# Fitting a helical minibinder to a MarR family regulator

This site poses a problem of mixed chemistry. Greasy leucines and methionines lie beside charged side chains and exposed backbone, so a binder must cover hydrocarbon without stranding polar groups away from water. The target is a DNA-binding MarR family transcriptional regulator from Pseudonocardiaceae, possibly just one domain of it, and the binder is a 67-residue minibinder that meets it with two helices.

Target sequence: MRDAEKGQLVDRVVHAQRRLQRHVASTHSNPLLQVNLTMQQLKVLLMLSMGGSLSGQELTRGLGVGSATVTGLVDRLVNQGLVLRREDPHDRRVRLVEPTEAGRALVAELEAAGTEHFRGLLATLDAEDLLALERIVNRLTAAATAGSSTACG

Starting binder: SSLKTRLRAELYRRLMLMLQFARAFRRKAEESGDAESEETRRVMMDFFQYMNRQTNEIERRIEELEQ

In silico complex, binder last:
């Protein structure tokens, strides 16, 4: 296959992938709209999903915003019942932020919704196509991993 | 504009990837009993800061288009 013909085929695949992404994005946006959270509030919940509980100072460092902004974000999440504040058992002067059961359930629901929709699309494929897709994805992952070892900063 | 729409879709896609990673990483750390170690917390913070920088850049581009 000539290089020009391969380049055209790559472009067609990229275009097809973008069409799929637009469909998935439009269908998937329901969970985010349902919760009425700002981008920064979602980032706080994501950080807590990674860390379990974090101090206000850790949240400030991770978000790269001022401590007053973090305080306001946490206050709103507390008012929505998604996080709580408690004292650090090792230093009672330190206040920790952690998710409530409702906050953990919301994050789990958002994760599950994204996974469920994509799984539903995959389930429409037969076994031959699923195996081929797995091989292709594994090849792309290997290429990205080899190239990304120097790009991660 | 269609560029703004594409940037928003990319932003939400990245947030969902961050969410899936955060949940998977936390589950693995809890299974290994390493969830509160200093090294695990450092890795988590490094990843989140990297992904936050990526989403902030997209947000900035969207804001520029809204001017």
């Amino acid at each position: 296959m000539r290089d020009a013909e391969k380049g055209q085929l790559v472009d067609r695949v990229v275009h097809a992938q973008r069409r799929l992404q637009r469909h998935v994005a439009s269908t998937h946006s329901n969970p985010l709209l349902q919760v009425n959270l700002t981008m920064q509030q979602l980032k706080v919940l994501l950080m807590l999903s990674m860390g379990g509980s974090l101090s206000g100072q850790e949240l400030t460092r991770g978000l790269g915003v001022g401590s007053a902004t973090v305080t306001g974000l946490v206050d709103r999440l507390v008012n929505q019942g998604l996080v709580l504040r408690r004292e650090d058992p090792h230093d009672r002067r330190v206040r920790l932020v952690e998710p409530t059961e409702a906050g953990r359930a919301l994050v789990a629901e958002l994760e599950a919704a994204g996974t469920e929709h994509f799984r539903g699309l995959l389930a429409t494929l037969d076994a031959e196509d699923l195996l081929a897709l797995e091989r292709i994805v594994n090849r792309l992952t290997a290429a990205a991993t080899a190239g990304s070892s120097t790009a991660c900063g | 504009s269609s560029l703004k729409t594409r940037l928003r879709a990319e932003l939400y896609r990245r947030l969902m990837l961050m969410l899936q990673f955060a949940r998977a990483f936390r589950r693995k750390a809890e299974e290994s009993g390493d969830a509160e170690s200093e090294e695990t917390r450092r890795v988590m913070m490094d990843f989140f800061q990297y992904m936050n920088r990526q989403t902030n850049e997209i947000e900035r581009r969207i804001e520029e288009l809204e001017q």

All structures and binding effects here are computed rather than measured. Every mutation is in the binder, and each mutant is made from and compared with the working design, the best one so far.

## Mutant 1

With p.Met44Arg + p.Gln49Thr + p.Glu59Leu, the binder is expected to bind far less tightly. Originally, on helix 2, Met44 rests against target Met50 and Gly51, Gln49 hydrogen-bonds to the backbone of target Arg61, and Glu59 pairs with target Lys43. Leucine cannot form that salt bridge, but the mutant has no reliable pose, so the cause stays uncertain.

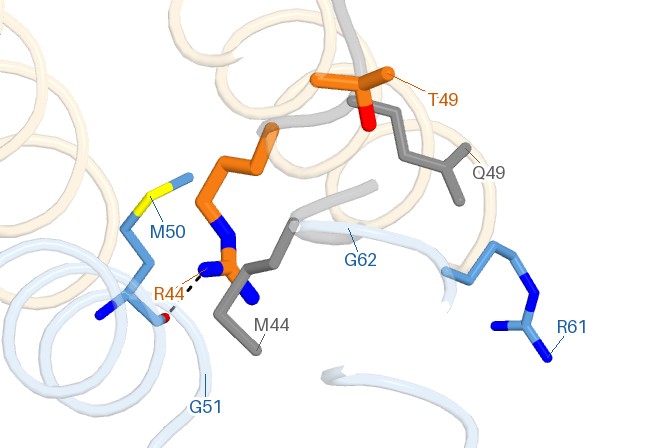
Close-up of p.Met44Arg + p.Gln49Thr near target Met50, Gly51, Arg61 and Gly62, with old side chains gray, new ones orange and target residues blue. In every panel, a dashed line is a polar contact in that particular model; a bond that most other predictions lack is treated as absent in the text.

## Mutant 2

The predicted interaction between the target and the p.Ala9His + p.Leu11Phe + p.Arg41Ile mutant suffers. On helix 1, His9 settles against target Ala25, and Phe11 reaches target Lys43 as well as Met39. On helix 2, however, Ile41 gives up arginine's salt bridge to target Glu58 and hydrogen bond to the Ser53 backbone. Binder Leu15 also leaves target Met39, so the losses may outweigh the added packing.

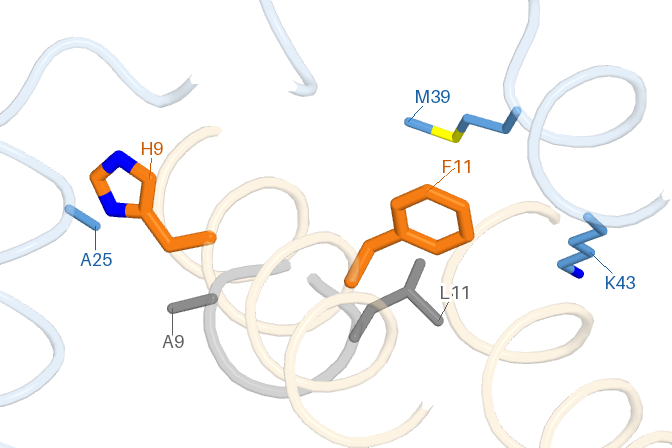
p.Leu11Phe + p.Ala9His with target Ala25, Met39 and Lys43.

## Mutant 3

In terms of predicted binding, p.Thr5Ala is neither a gain nor a loss. Neither side chain makes lasting contact with the target from this early position in helix 1, which probably explains the indifference. The starting binder remains the working design.

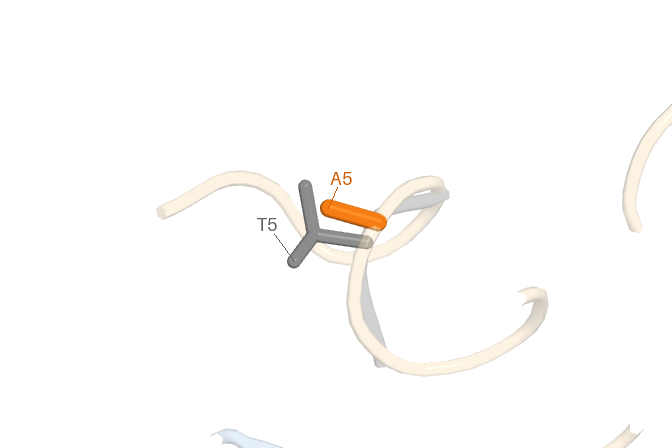
p.Thr5Ala, with the old binder laid onto the new pose and no target residue near enough to draw.

## Mutant 4

Against the target, p.Leu15Glu + p.Leu19Asn + p.Arg41Tyr is predicted to perform far worse than the working design. Binder Leu15 had covered target Met39 and Leu46, while Leu19 lay against target Leu46, Val107, Leu110 and Glu111. No trustworthy pose emerges. Polar groups probably suit this largely oily surface poorly, although Arg41's charge is removed too.

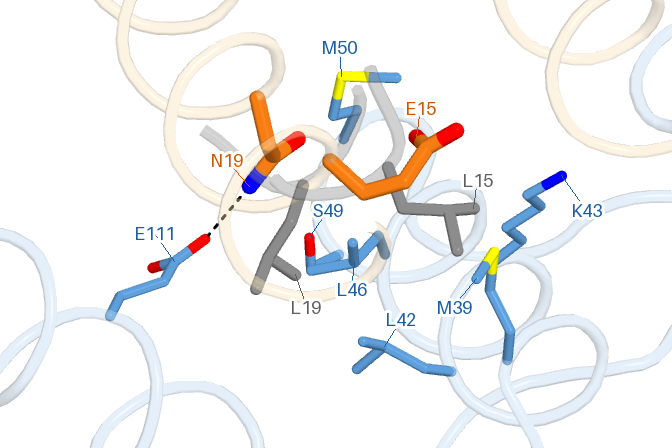
p.Leu19Asn + p.Leu15Glu among target Met39, Leu42, Lys43, Leu46, Ser49, Met50 and Glu111.

## Mutant 5

With p.Leu11Glu + p.Leu15Val + p.Glu59Asp, the binder is expected to bind less tightly. Glu11 abandons target Met39, and the smaller Val15 keeps Met39 but trades target Leu46 for Leu42. Asp59 retains its negative charge yet loses the salt bridge to target Lys43, plausibly because it is one methylene too short.

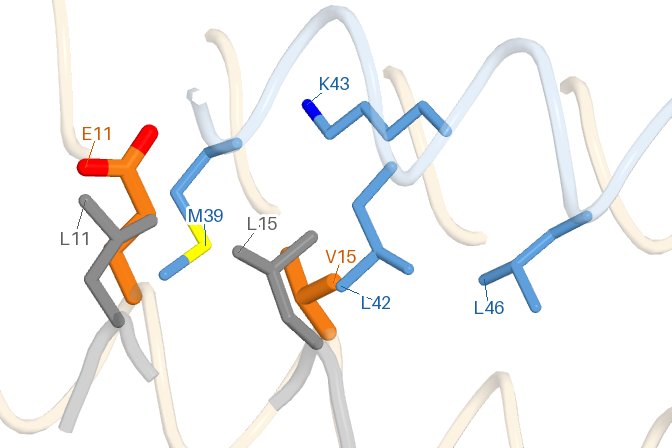
p.Leu15Val + p.Leu11Glu beside target Met39, Leu42, Lys43 and Leu46.

## Mutant 6

The modelled interaction with the target is essentially unaffected by p.Arg13Ile. On helix 1, isoleucine leans on target Gln21, which arginine only grazed, while binder Arg23 slips off target Val107. These changes may be minor or may cancel, and the mutation is not kept.

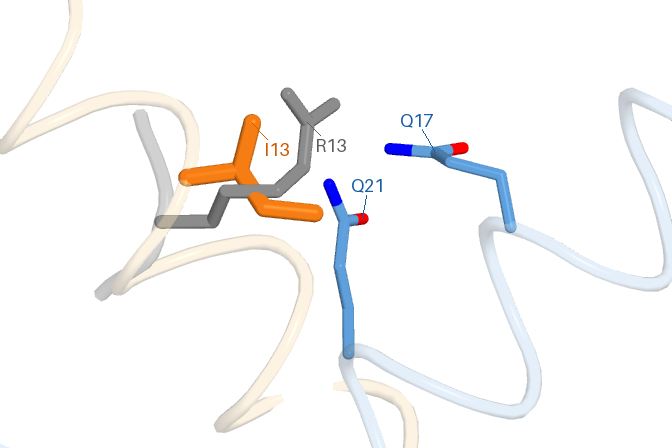
p.Arg13Ile near target Gln17 and Gln21.

## Mutant 7

For predicted binding, p.Leu15Lys + p.Phe48His + p.Thr55Ile is a large step backward. Helix 2's Phe48 had covered target Leu46, Met47, Met50 and Gly62, and Thr55 had hydrogen-bonded to target Lys43. The mutant cannot be placed with confidence. Making positions 15 and 48 polar while removing the hydroxyl at 55 plausibly mismatches both kinds of surface.

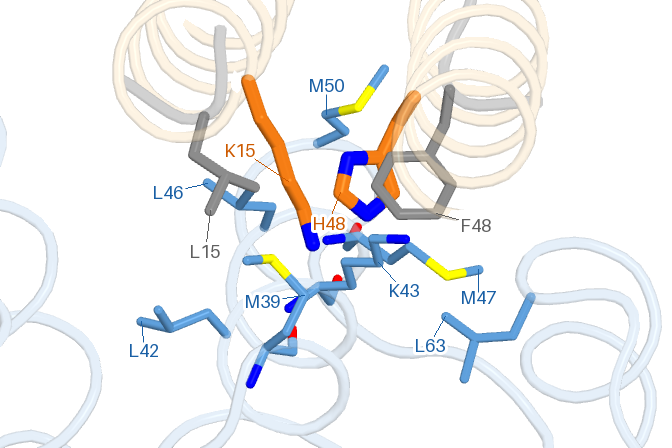
p.Phe48His + p.Leu15Lys laid onto the earlier design's pose, with target Met39, Leu42, Lys43, Leu46, Met47, Met50 and Leu63.

## Mutant 8

The p.Ala22Val + p.Gln49Ala mutant is predicted to perform worse than the working design. Helix 1's Val22 touches target Met50, as alanine did, but binder Phe47 loses its contact there. Ala49 no longer hydrogen-bonds to the backbone of target Arg61. Crowding at 22, the missing bond, or both could be responsible.

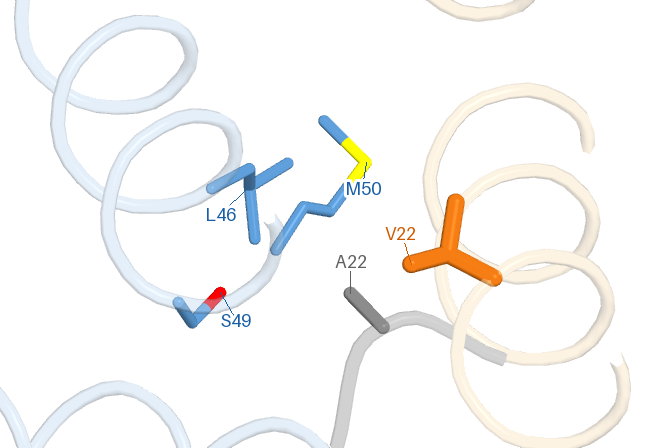
p.Ala22Val beside target Leu46, Ser49 and Met50.

## Mutant 9

With p.Thr55Tyr, the binder is expected to bind less tightly. Threonine's hydrogen bond to target Lys43 gives way to simple packing, and binder Leu11 loses target Met39. This lone mutation suggests that a bulky ring is a poor substitute for a small, well-placed hydroxyl.

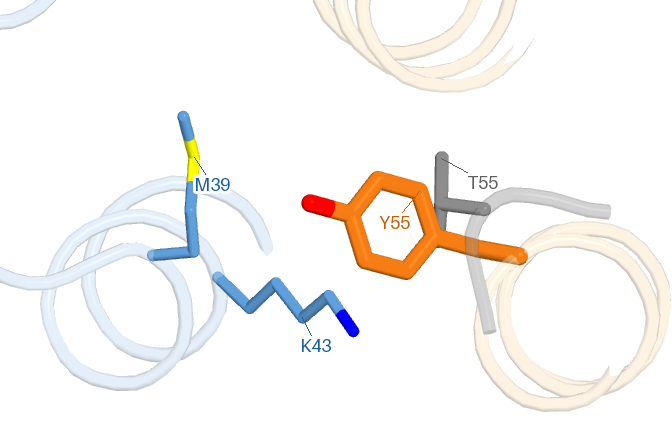
p.Thr55Tyr next to target Met39 and Lys43.

## Mutant 10

The computed interaction between the target and p.Ala22Lys + p.Arg27Leu suffers. Lys22 lies against target Ser49 and Met50 and forms a salt bridge with target Glu111. Meanwhile, helix 1 loses its bridges to Glu111 from positions 23 and 27, though Arg23 finds target Thr115. The new charge pair apparently fails to compensate.

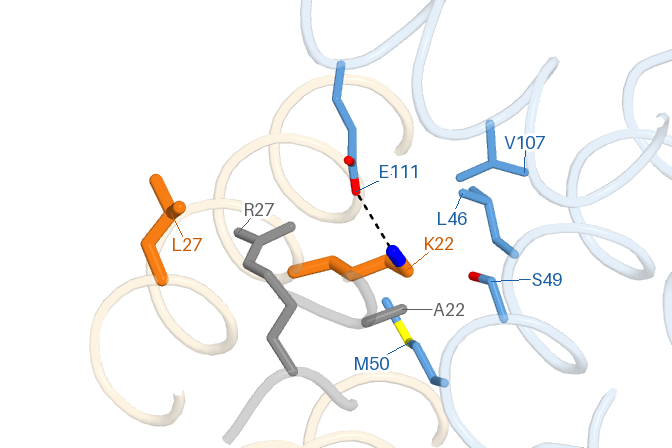
p.Ala22Lys + p.Arg27Leu with target Leu46, Ser49, Met50, Val107 and Glu111.

## Mutant 11

In predicted binding, p.Leu19Met + p.Met44Phe neither gains nor loses ground. Met19 keeps leucine's target partners except Val107, and Phe44 stays on target Met50. As the pose shifts, binder Arg26 picks up a salt bridge to target Glu111 and Arg23 loses one. Preserving hydrophobic character seems to be tolerated, and the working design stays unchanged.

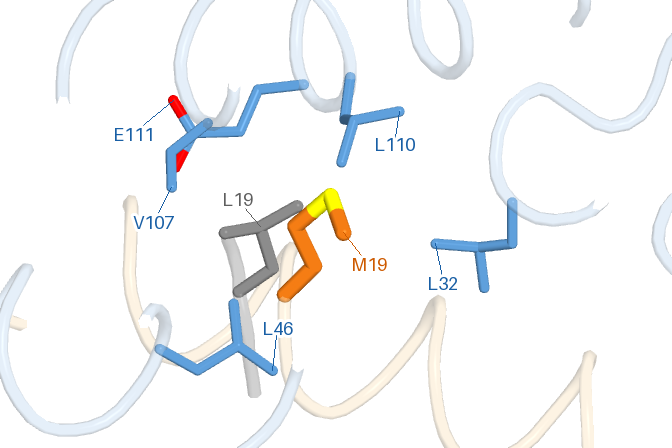
p.Leu19Met among target Leu32, Leu46, Val107, Leu110 and Glu111.

## Mutant 12

Against the target, p.Leu15Met + p.Met44Gln is predicted to outperform the working design. Flexible Met15 keeps target Met39 and exchanges Leu46 for Leu32 and Lys43. Gln44 still rests on target Met50, and its amide adds a hydrogen bond to that residue's backbone. Either mutation could supply the gain, and both are carried forward.

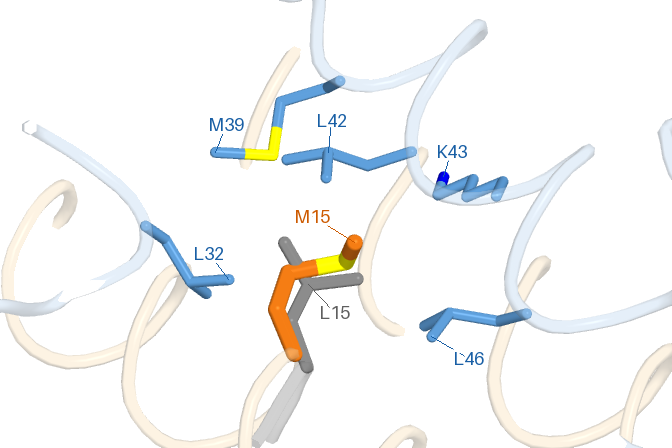
p.Leu15Met among target Leu32, Met39, Leu42, Lys43 and Leu46.

## Mutant 13

With p.Ala22Gly, the binder is expected to bind more tightly. Without its methyl group, position 22 only brushes target Met50, and the binder repositions. Its Arg8 backbone now hydrogen-bonds to target Asn30, Leu11 meets target Leu32, and Tyr12 gains target Pro31 while leaving Asn30, Leu33 and Met39. Glycine usually destabilizes helices, but here the extra room may let helix 1 seat better. Gly22 joins the working design.

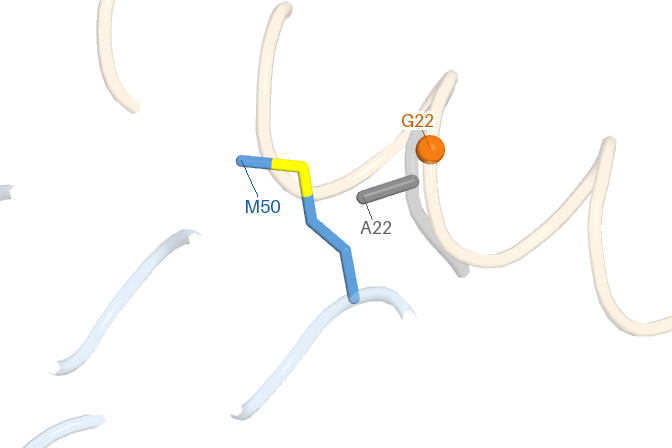
p.Ala22Gly beside target Met50, with the old binder laid onto the new pose.

## Mutant 14

The predicted interaction suffers with p.Tyr12His + p.Thr55Glu. Tyr12 had spanned target Pro31, Leu32, Leu110 and Gly114, hydrogen-bonding to the backbone of the last two. The shorter His12 keeps the Leu110 bond but loses Gly114 and the packing on Leu110. Glu55 forms a salt bridge with target Lys43 in place of threonine's hydrogen bond. Histidine's reduced reach is a plausible cause, though it is not isolated.

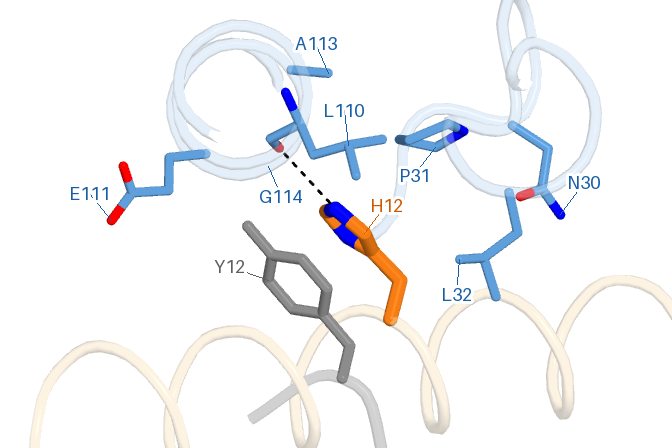
p.Tyr12His with target Asn30, Pro31, Leu32, Leu110, Glu111, Ala113 and Gly114.

## Mutant 15

In terms of modelled binding, p.Leu11Asp + p.Arg26Lys + p.Asn56His is a major step backward. Asp11 loses target Leu32 and sets a charge against target Met39. Lys26 gives up arginine's packing on target Gly51, and His56 loses asparagine's hydrogen bond to target Lys43. Binder Arg8 and Tyr12 also let go of target Asn30 and Gly114, respectively, so the damage appears widespread.

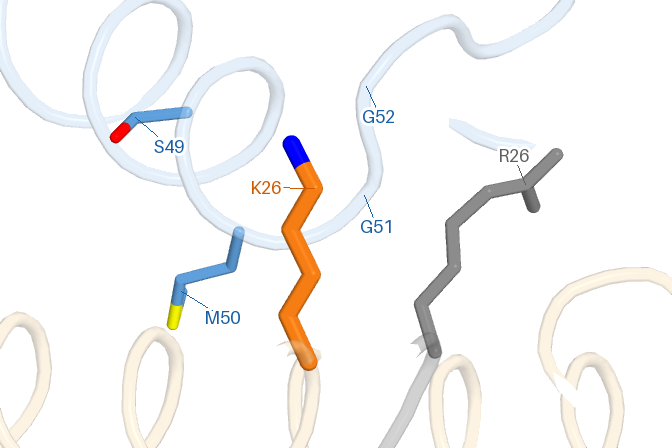
p.Arg26Lys near target Ser49, Met50, Gly51 and Gly52.

## Mutant 16

The p.Lys4Leu + p.Ala9Gln mutant is predicted to perform on par with the working design. Position 4 has no stable target contact either way. Gln9 reaches target Ala25, whereas alanine skimmed target Asn30. Such peripheral packing seems to add little, and neither mutation is kept.

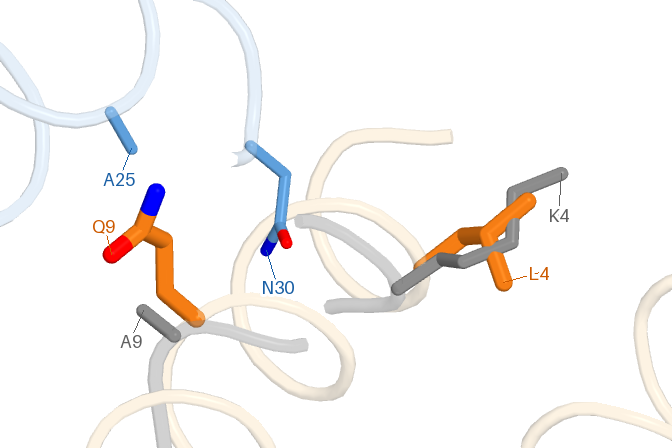
p.Ala9Gln + p.Lys4Leu with target Ala25 and Asn30.

## Mutant 17

With p.Tyr12Lys + p.Asn52Ser + p.Glu59Ala, the binder is expected to bind much less tightly. In a shifted pose, Lys12 loses tyrosine's whole network and scarcely reaches target Leu32. Ala59 forfeits the salt bridge to target Lys43. Ser52 preserves asparagine's hydrogen bonds to target Lys43 and the Leu63 backbone, making positions 12 and 59 the likelier causes.

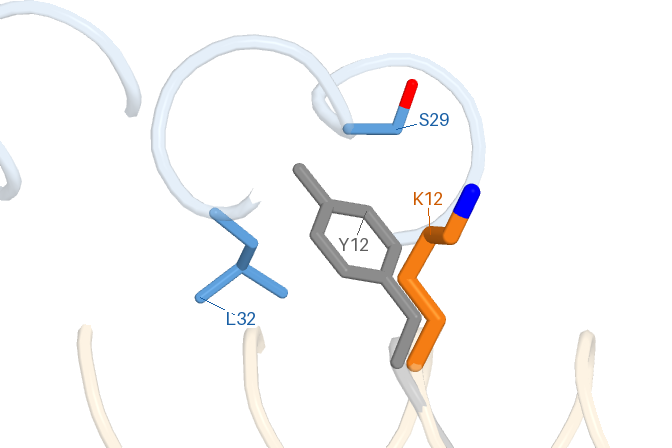
p.Tyr12Lys near target Ser29 and Leu32, with the old binder laid onto the new pose.

## Mutant 18

The predicted interaction between the target and p.Arg8Tyr + p.Met15Leu + p.Arg41Lys benefits. Tyr8 keeps the backbone hydrogen bond to target Asn30 and the contact with Leu33, and now packs against Asn30 too. Leu15 holds target Leu32, Lys43 and Leu46 but releases Met39 and Leu42, while Lys41 loses the salt bridge to target Glu58. The new ring may help, but the contacts do not fully explain the gain. All three mutations enter the working design.

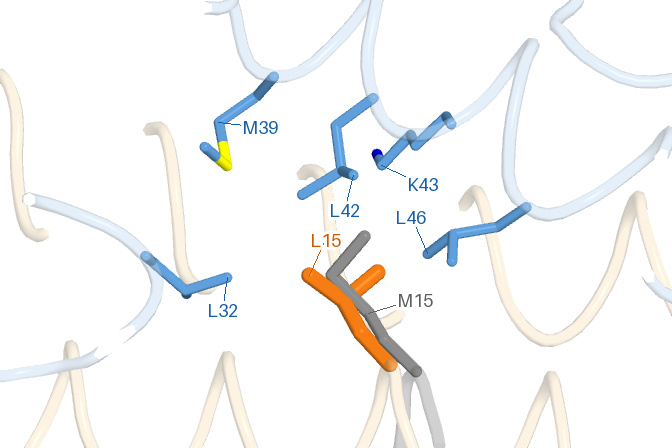
p.Met15Leu among target Leu32, Met39, Leu42, Lys43 and Leu46.

## Mutant 19

For predicted binding, p.Thr5Ala + p.Arg6Glu is neither a gain nor a loss. Ala5 now sits against target Ala25, which threonine only skirted. Glu6 comes near target Arg22 without forming a salt bridge, probably too loose an approach to matter. Neither mutation is kept.

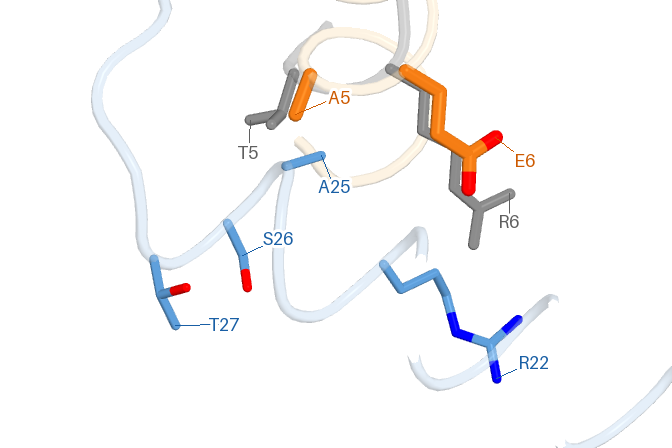
p.Thr5Ala + p.Arg6Glu near target Arg22, Ala25, Ser26 and Thr27.

## The resulting design

The best design overall is mutant 18, which has a confidently modelled interface and is predicted to bind far better than the start. It carries p.Arg8Tyr + p.Ala22Gly + p.Arg41Lys + p.Met44Gln, with position 15 back at leucine.

Final binder: SSLKTRLYAELYRRLMLMLQFGRAFRRKAEESGDAESEETKRVQMDFFQYMNRQTNEIERRIEELEQ

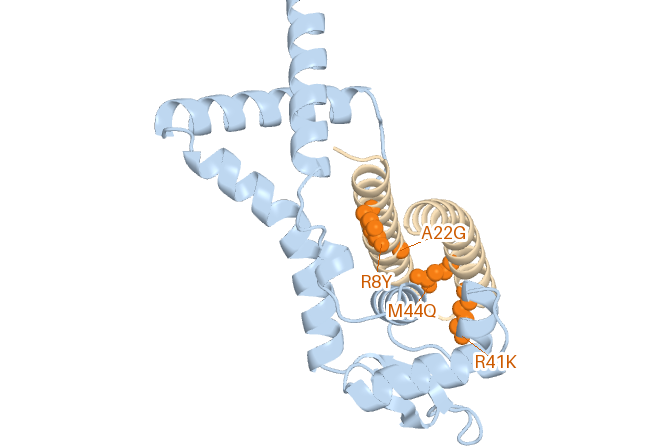
The whole final complex, with the target pale blue, the binder pale orange and side chains that differ from the start as orange spheres.

## What this target wants

The predictions favor a hydrophobic center. Binder Leu11, Leu15, Met16, Met18, Leu19 and Phe48 together cover target Leu32, Leu46, Met47, Met50, Val107 and Leu110. Methionine also appears acceptable at 15 and 19. Binder Tyr12 combines ring packing with hydrogen bonds to the target backbone at Leu110, Glu111 and Gly114, while Tyr8 rests on the Asn30 loop. Position 22 fares best as glycine, the only gain traced to a single mutation.

Around that center, the models favor polar groups with the right reach. Binder Asn52, Thr55, Asn56 and Glu59 surround target Lys43, Gln49 bonds to the backbone of target Arg61, and Arg23 pairs with target Glu111. Changes at binder positions 4, 5, 6 and 13 make little predicted difference.

The predictions argue against a bulky ring at 55. More tentatively, since these mutations came in combinations, they disfavor charge at 11 or 15, polar replacements at 19 or 48, larger side chains at 22, and giving up Tyr12 or Glu59.